Designing a minibinder against a Vibrio DUF3283 family protein

The target was a DUF3283 family protein from Vibrio: MSINLSTLPAKDKNKIELDKQASFLVWKLREAKASPEEITRSADKIQDPDERSMFLESIAKYKRIMGLG

The starting binder had 79 residues: MKEKLKKRLKKLLKKFFKLLDEDPDDALEEAENIETVDDIFKFMETLYRAMAKNGADPDSPEAYDIIFDIYDVFFDLLA

In silico complex, binder last:
């Protein structure tokens, strides 16, 4: 396996964490185990506006993948 | 340590696609080409598409647990 992730900046770890949170939250929403209000609360906890915007973009992406819109 | 994490990723992918009764070979090849954060995001999209296509069992969270373990491997591989 030739995965070369050792050069990724530490700030990219935050992006991966946000994508993980978005994907899981949308999956729970599809299964009726979460509410749209949980998305708003999670976004409000993100203080960096660029990270908050990326989180919301990931939410929209995973909604499309999972057939929610 | 990095080789140990790469072996774990391969095991997790084989386990994930076994749960979905699908061949892991395309995902294993895609994983070998991951170089950027965007590649990670596209890779996770591939995994979630496979879950959505095969209708993960709503009473069995095993696929979700494997997805989280895969994210953890990527976190541990990052400097």
């Amino acid at each position: 396996m030739s995965i070369n992730l050792s050069t990724l900046p530490a700030k990219d770890k935050n992006k991966i964490e946000l994508d993980k949170q978005a994907s899981f939250l949308v999956w729970k929403l599809r299964e009726a185990k979460a509410s749209p209000e949980e998305i708003t609360r999670s976004a409000d906890k993100i203080q960096d506006p660029d990270e908050r915007s990326m989180f919301l973009e990931s939410i929209a992406k995973y909604k499309r993948i999972m057939g929610l819109g | 340590m990095k080789e140990k994490l790469k072996k774990r990723l391969k095991k997790l992918l084989k386990k994930f696609f076994k749960l979905l009764d699908e061949d892991p070979d395309d995902a294993l090849e895609e994983a070998e080409n991951i170089e950027t954060v965007d590649d990670i995001f596209k890779f996770m999209e591939t995994l979630y598409r496979a879950m959505a296509k095969n209708g993960a069992d709503p009473d069995s969270p095993e696929a979700y647990d494997i997805i989280f373990d895969i994210y953890d491997v990527f976190f541990d591989l990052l400097a």

Every structure and binding outcome described here came from computation rather than experiment.

The first candidate carried Y48I, in binder helix 3. The tyrosine had hydrogen-bonded to target S23 and rested against Y62 and M66. When assessed, the variant was predicted to bind far more strongly than the starting design, and it became the baseline. Isoleucine retained only the Y62 contact, while binder Y64 took over hydrogen bonding to target S23. The smaller side chain probably let its neighbours settle better against the target.

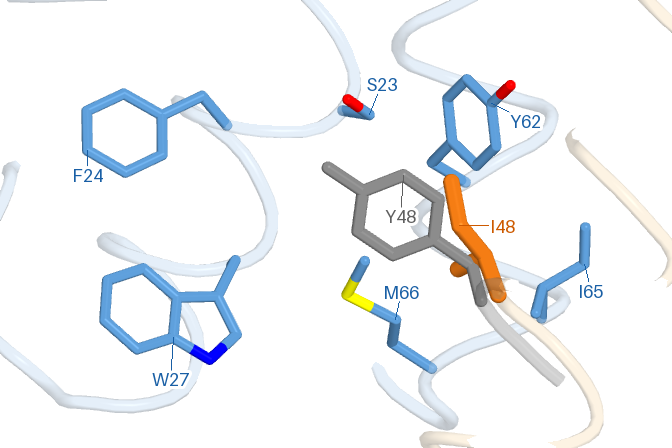
Y48I with target S23, Y62 and M66, showing the old side chain in gray, the new one in orange and target residues in blue. Each close-up shows one of several predicted models, with close polar atoms joined by dashes; the text follows the consensus of the predictions, so the two can differ.

E45D shortened a helix 3 glutamate that touched target I65 and formed a salt bridge with K61. The change hurt predicted binding and was discarded. Aspartate kept those contacts and added a hydrogen bond to target Y62, so the local contacts did not explain the loss.

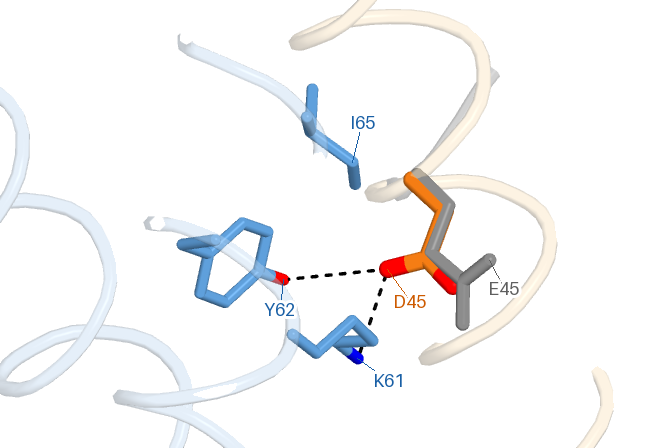
E45D beside target K61, Y62 and I65.

E35D altered a loop residue that grazed target N4, L5 and L8. Computed affinity stood about level with the baseline, and E35 stayed. Aspartate still brushed N4 and L5, suggesting a peripheral position where length mattered little.

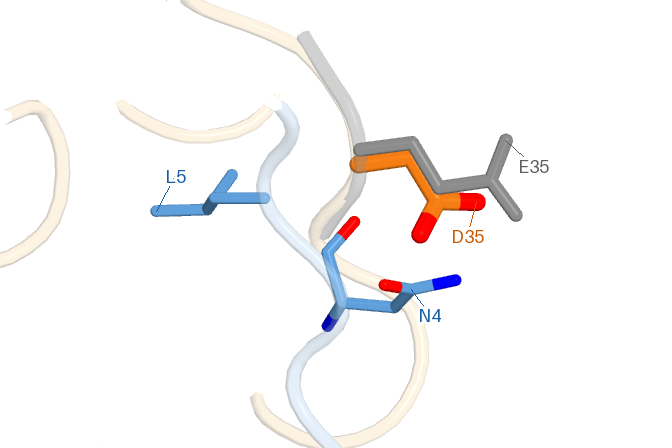
E35D beside target N4 and L5.

K6P/E35A/I48V combined that loop position with I48, which touched target Y62, and K6 in helix 1, which touched target M1 and hydrogen-bonded to the I3 backbone. The modelled interaction was essentially unaffected, and the baseline was retained. Proline made no lasting contact, and several binder residues let go of target M1, while valine reached both Y62 and M66. Either the M1 contacts were worth little or opposing effects cancelled.

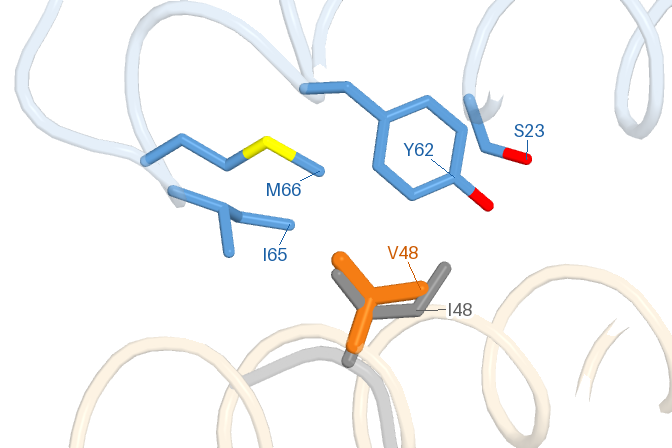
I48V with target Y62, I65 and M66.

F41L/Y64M/L78A trimmed three large side chains. In helix 3, F41 had lain against target K15, I16 and D19. In helix 4, Y64 had engaged target S23, F24 and W27, and L78 had covered target L8, D12, K13 and I16. This candidate was a keeper, predicted to bind better, and became the baseline. Leucine retained K15 and D19, methionine retained S23 and W27 without the hydrogen bonds, and alanine retained L8 and K13. Binder A52 and F75 gained target I65 and I16, respectively. Less bulk may have allowed a closer fit, although no single replacement could be credited.

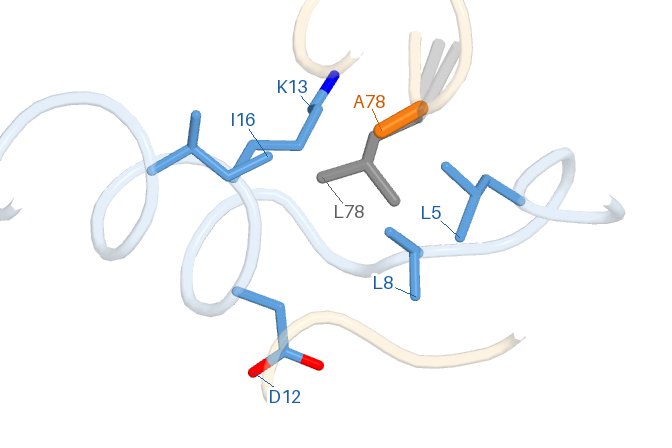
L78A with target L8, D12, K13 and I16.

In A31V/A52I/M64T, the old A31 of helix 2 had skimmed target I3, A52 had met target I65 and M66, and M64 had met target S23 and W27. On assessment, the variant was expected to bind less strongly than the baseline and was set aside. Valine remained marginal, isoleucine lost I65, and threonine exchanged S23 for F24. All three are beta-branched, which may have suited these helical sites poorly.

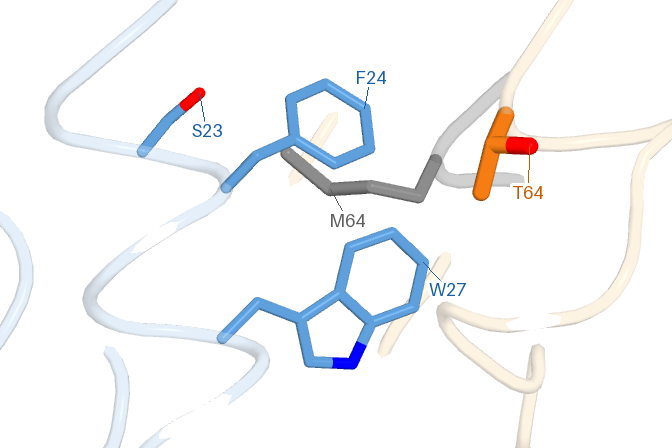
M64T beside target S23, F24 and W27.

Y71R/F75W replaced two helix 4 aromatics. Y71 had hydrogen-bonded to target D19 and Y62 and leaned on K20, while F75 had covered target K13 and I16. The change hurt predicted binding severely and was rejected. The binder could not be placed reliably on the target, so no new contacts could be read. A positive charge near target K20, an oversized ring at binder position 75, or both might have been responsible.

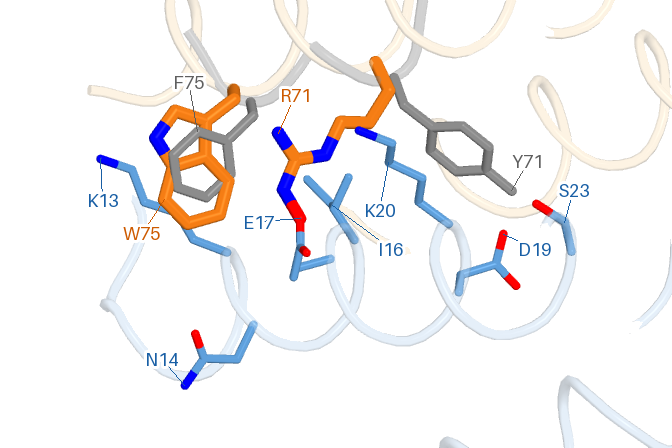
Y71R/F75W with target K13, I16, D19 and K20.

I34V/D59Q/A78L involved a loop isoleucine lightly touching target I3, N4 and L5, a helix 4 aspartate near the like-charged target E31, and the alanine against target L8 and K13. Predicted affinity stood roughly level with the baseline, which was kept. Neither valine nor glutamine held a contact, and leucine met target I16 instead of L8 and K13. Relief of charge repulsion may have offset the lost contacts.

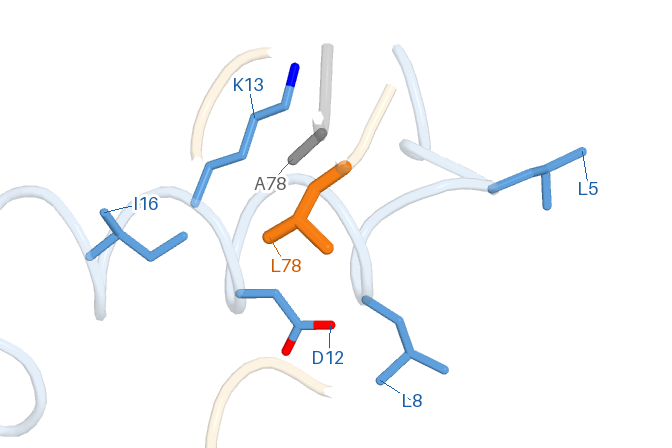
A78L with target L8, K13 and I16.

I48T/Y71H/A78Y changed the isoleucine on target Y62, the tyrosine bonded to target D19 and Y62, and the alanine beside target L8 and K13. Interaction was predicted to be disfavoured, and the candidate was dropped. Threonine touched Y62 and I65. Histidine still bonded to the D19 side chain but no longer to its backbone or to Y62, and the new Y78 only grazed target K13. The thinner hydrogen-bond network was one plausible cause among several.

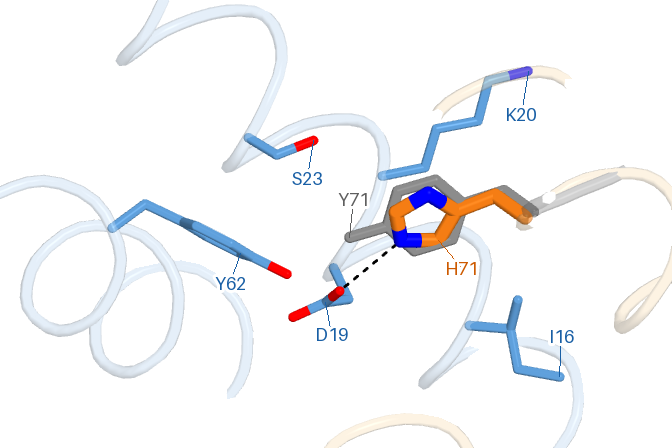
Y71H with target D19, K20 and Y62.

K6A/E32S/D59N removed three charges. K6 had bonded to the target I3 backbone, E32 in helix 2 had touched target M1, and D59 had sat near target E31. This one was kept as the new baseline, with better computed binding. Alanine and serine made only glancing contacts, asparagine made no persistent one, and binder K2 gained a hydrogen bond to the target L5 backbone. Removing the repulsion from E31 may have helped, though the earlier candidate containing D59Q had brought no net gain.

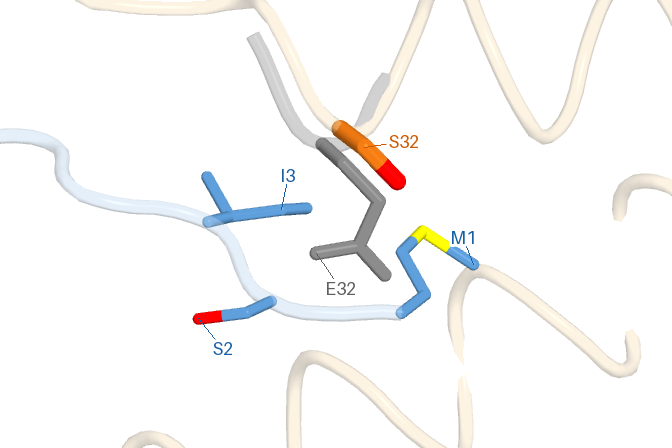
E32S beside target M1, S2 and I3.

In E29A/F75L/A79N, E29 of helix 2 had no regular partner, F75 lay on target K13 and I16, and the backbone of terminal A79 bonded to target T7. The variant was predicted to bind less strongly and was not adopted. A29 stayed out of contact, leucine shifted to target I16 and E17, and asparagine merely brushed K13. The T7 bond disappeared, as did a backbone hydrogen bond that the baseline now made between binder A78 and target L8. The binder's C-terminal end had probably loosened.

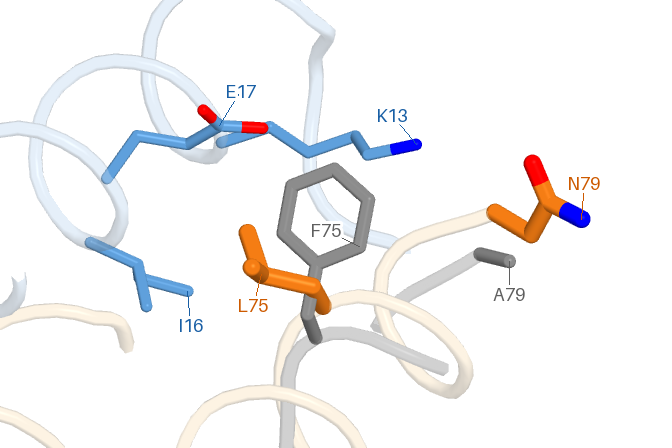
F75L and A79N with target K13, I16 and E17.

V37K/P61E/F75M again changed F75, along with a helix 3 valine against target D12 and K15 and a helix 4 proline against target W27. The change hurt modelled binding, so the baseline stood. Lysine formed a salt bridge with D12 but approached the like-charged K15. Glutamate kept W27 and paired with target K33, while methionine shifted to target I16 and E17. The backbone bond to target L8 was lost again. The new salt bridges apparently could not make up for the other changes.

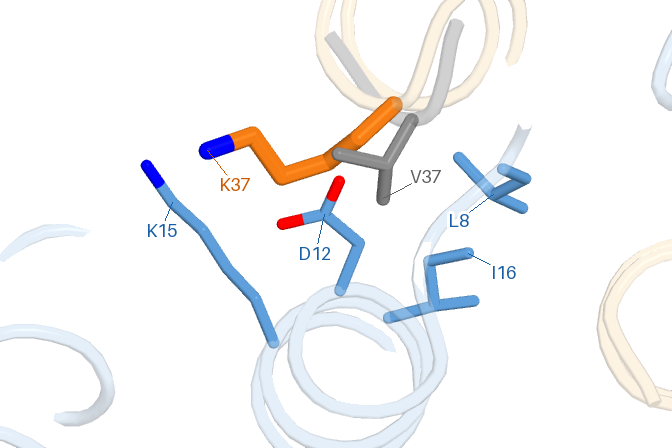
V37K beside target D12, K15 and I16.

E35Q/S60P altered the loop glutamate skirting target N4, L5 and S6, and a helix 4 serine hydrogen-bonded to target W27. Expected affinity stood about level with the baseline, and neither replacement was carried forward. Glutamine stayed peripheral and proline lost the W27 bond, which suggested that this bond was dispensable.

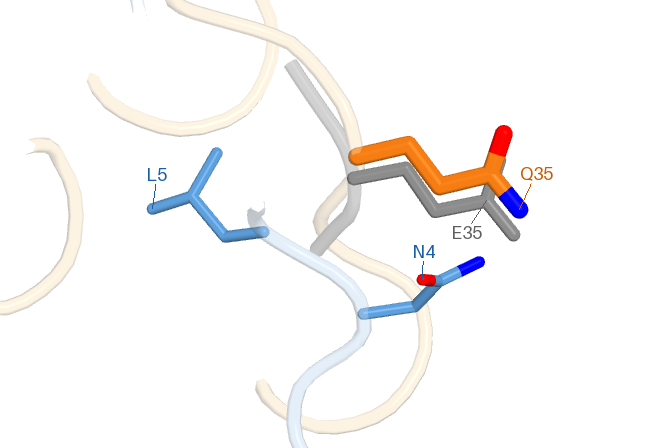
E35Q beside target N4 and L5.

In I48A/F74L/A78V, I48 had contacted target Y62, F74 in helix 4 had grazed target L5 and I16, and A78 had held target L8 and K13. The computed interaction was disfavoured, and the candidate was discarded. A48 touched target Y62 and I65, but leucine lost contact, and valine only skimmed I16, without the L8 backbone bond. Valine may have fitted poorly where alanine had sat, though the lost hydrophobic bulk at positions 48 and 74 could also have mattered.

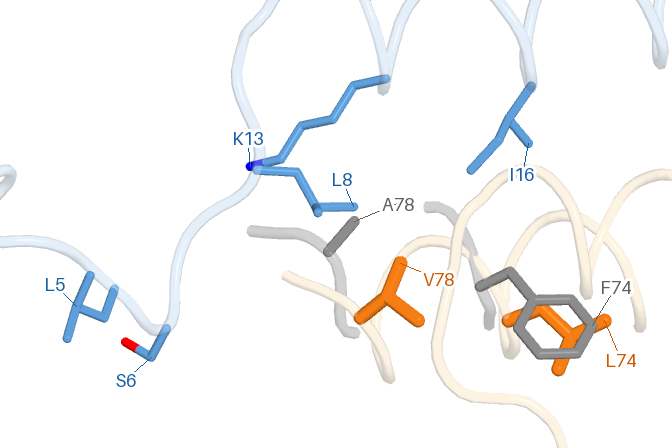
A78V and F74L with target L5, L8, K13 and I16.

M1S/A79N changed both ends of the binder. Its own M1 had no stable contact, and A79 had bonded through its backbone to target T7. The candidate was a keeper, predicted to bind better, and became the baseline. Serine stayed off the target, asparagine lightly touched target T7 and K13, and binder F75 extended to target E17. These small shifts did not readily explain the gain, but the outcome suggested that A79N had not by itself caused the decline with E29A/F75L/A79N.

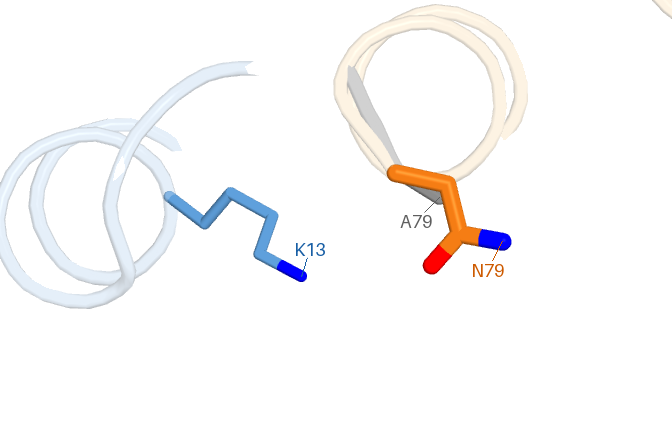
A79N beside target K13.

S60M/F75L/A78N replaced the serine bonded to target W27, the phenylalanine across target K13, I16 and E17, and the alanine bonded to target L8. When assessed, it was predicted to bind less strongly and was dropped. Methionine moved to target R30, leucine kept the phenylalanine's partners, and asparagine left L8 for faint contact with target P9 and A10. Losing the L8 contact or the aromatic ring probably contributed.

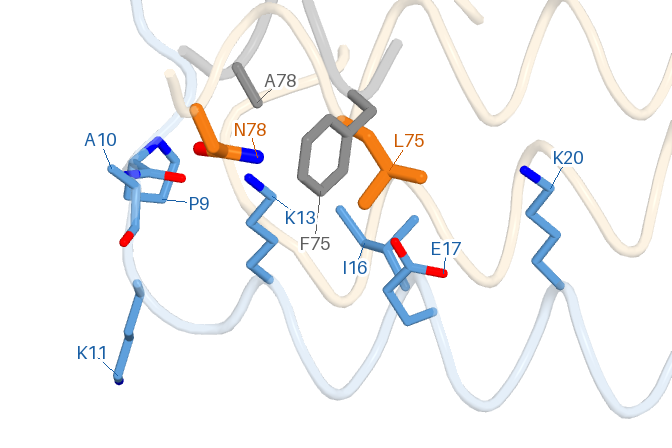
A78N and F75L with target P9, A10, K13, I16 and E17.

The best design overall carried M1S/K6A/E32S/F41L/Y48I/D59N/Y64M/L78A/A79N and was predicted to bind far better than the start, with a confidently modelled interface.

Its sequence was: SKEKLAKRLKKLLKKFFKLLDEDPDDALEEASNIETVDDILKFMETLIRAMAKNGADPNSPEAMDIIFDIYDVFFDLAN

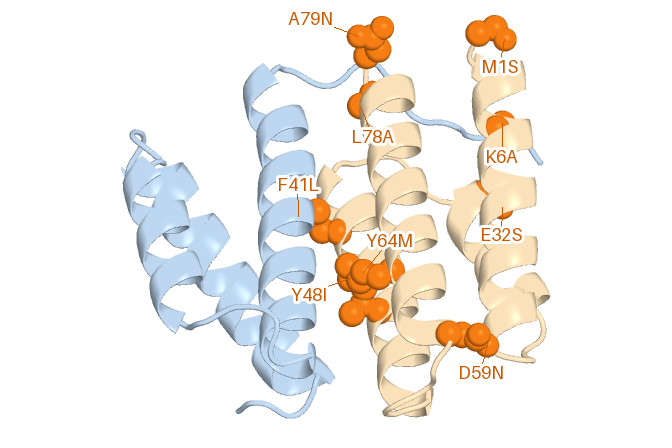
The final complex, with the target in pale blue, the binder in pale orange and side chains that differ from the start as orange spheres.

For this target, the predictions favoured an interface carried mainly by binder helices 3 and 4. Helix 3 did best with modest hydrophobic side chains: V37 against target D12 and K15, L41 against D19, I48 against Y62, and A52 against I65 and M66. The clearest preferences, each tested alone, were isoleucine over tyrosine at position 48 and glutamate over aspartate at 45. On helix 4, the favoured arrangement placed M64 against target S23, F24 and W27, Y71 in hydrogen bonds with target D19 and Y62, F75 over target I16, and a small A78 close to the target L8 backbone. Binder F68 and D72 also engaged target K20 but were never varied.

The predictions argued against replacing Y71 or F75, shrinking position 48 to alanine or threonine, or putting tyrosine, valine or asparagine at 78, although all of that evidence came from combined replacements. Binder position 35 appeared tolerant, and an added hydrogen bond or salt bridge was no guarantee of better predicted binding.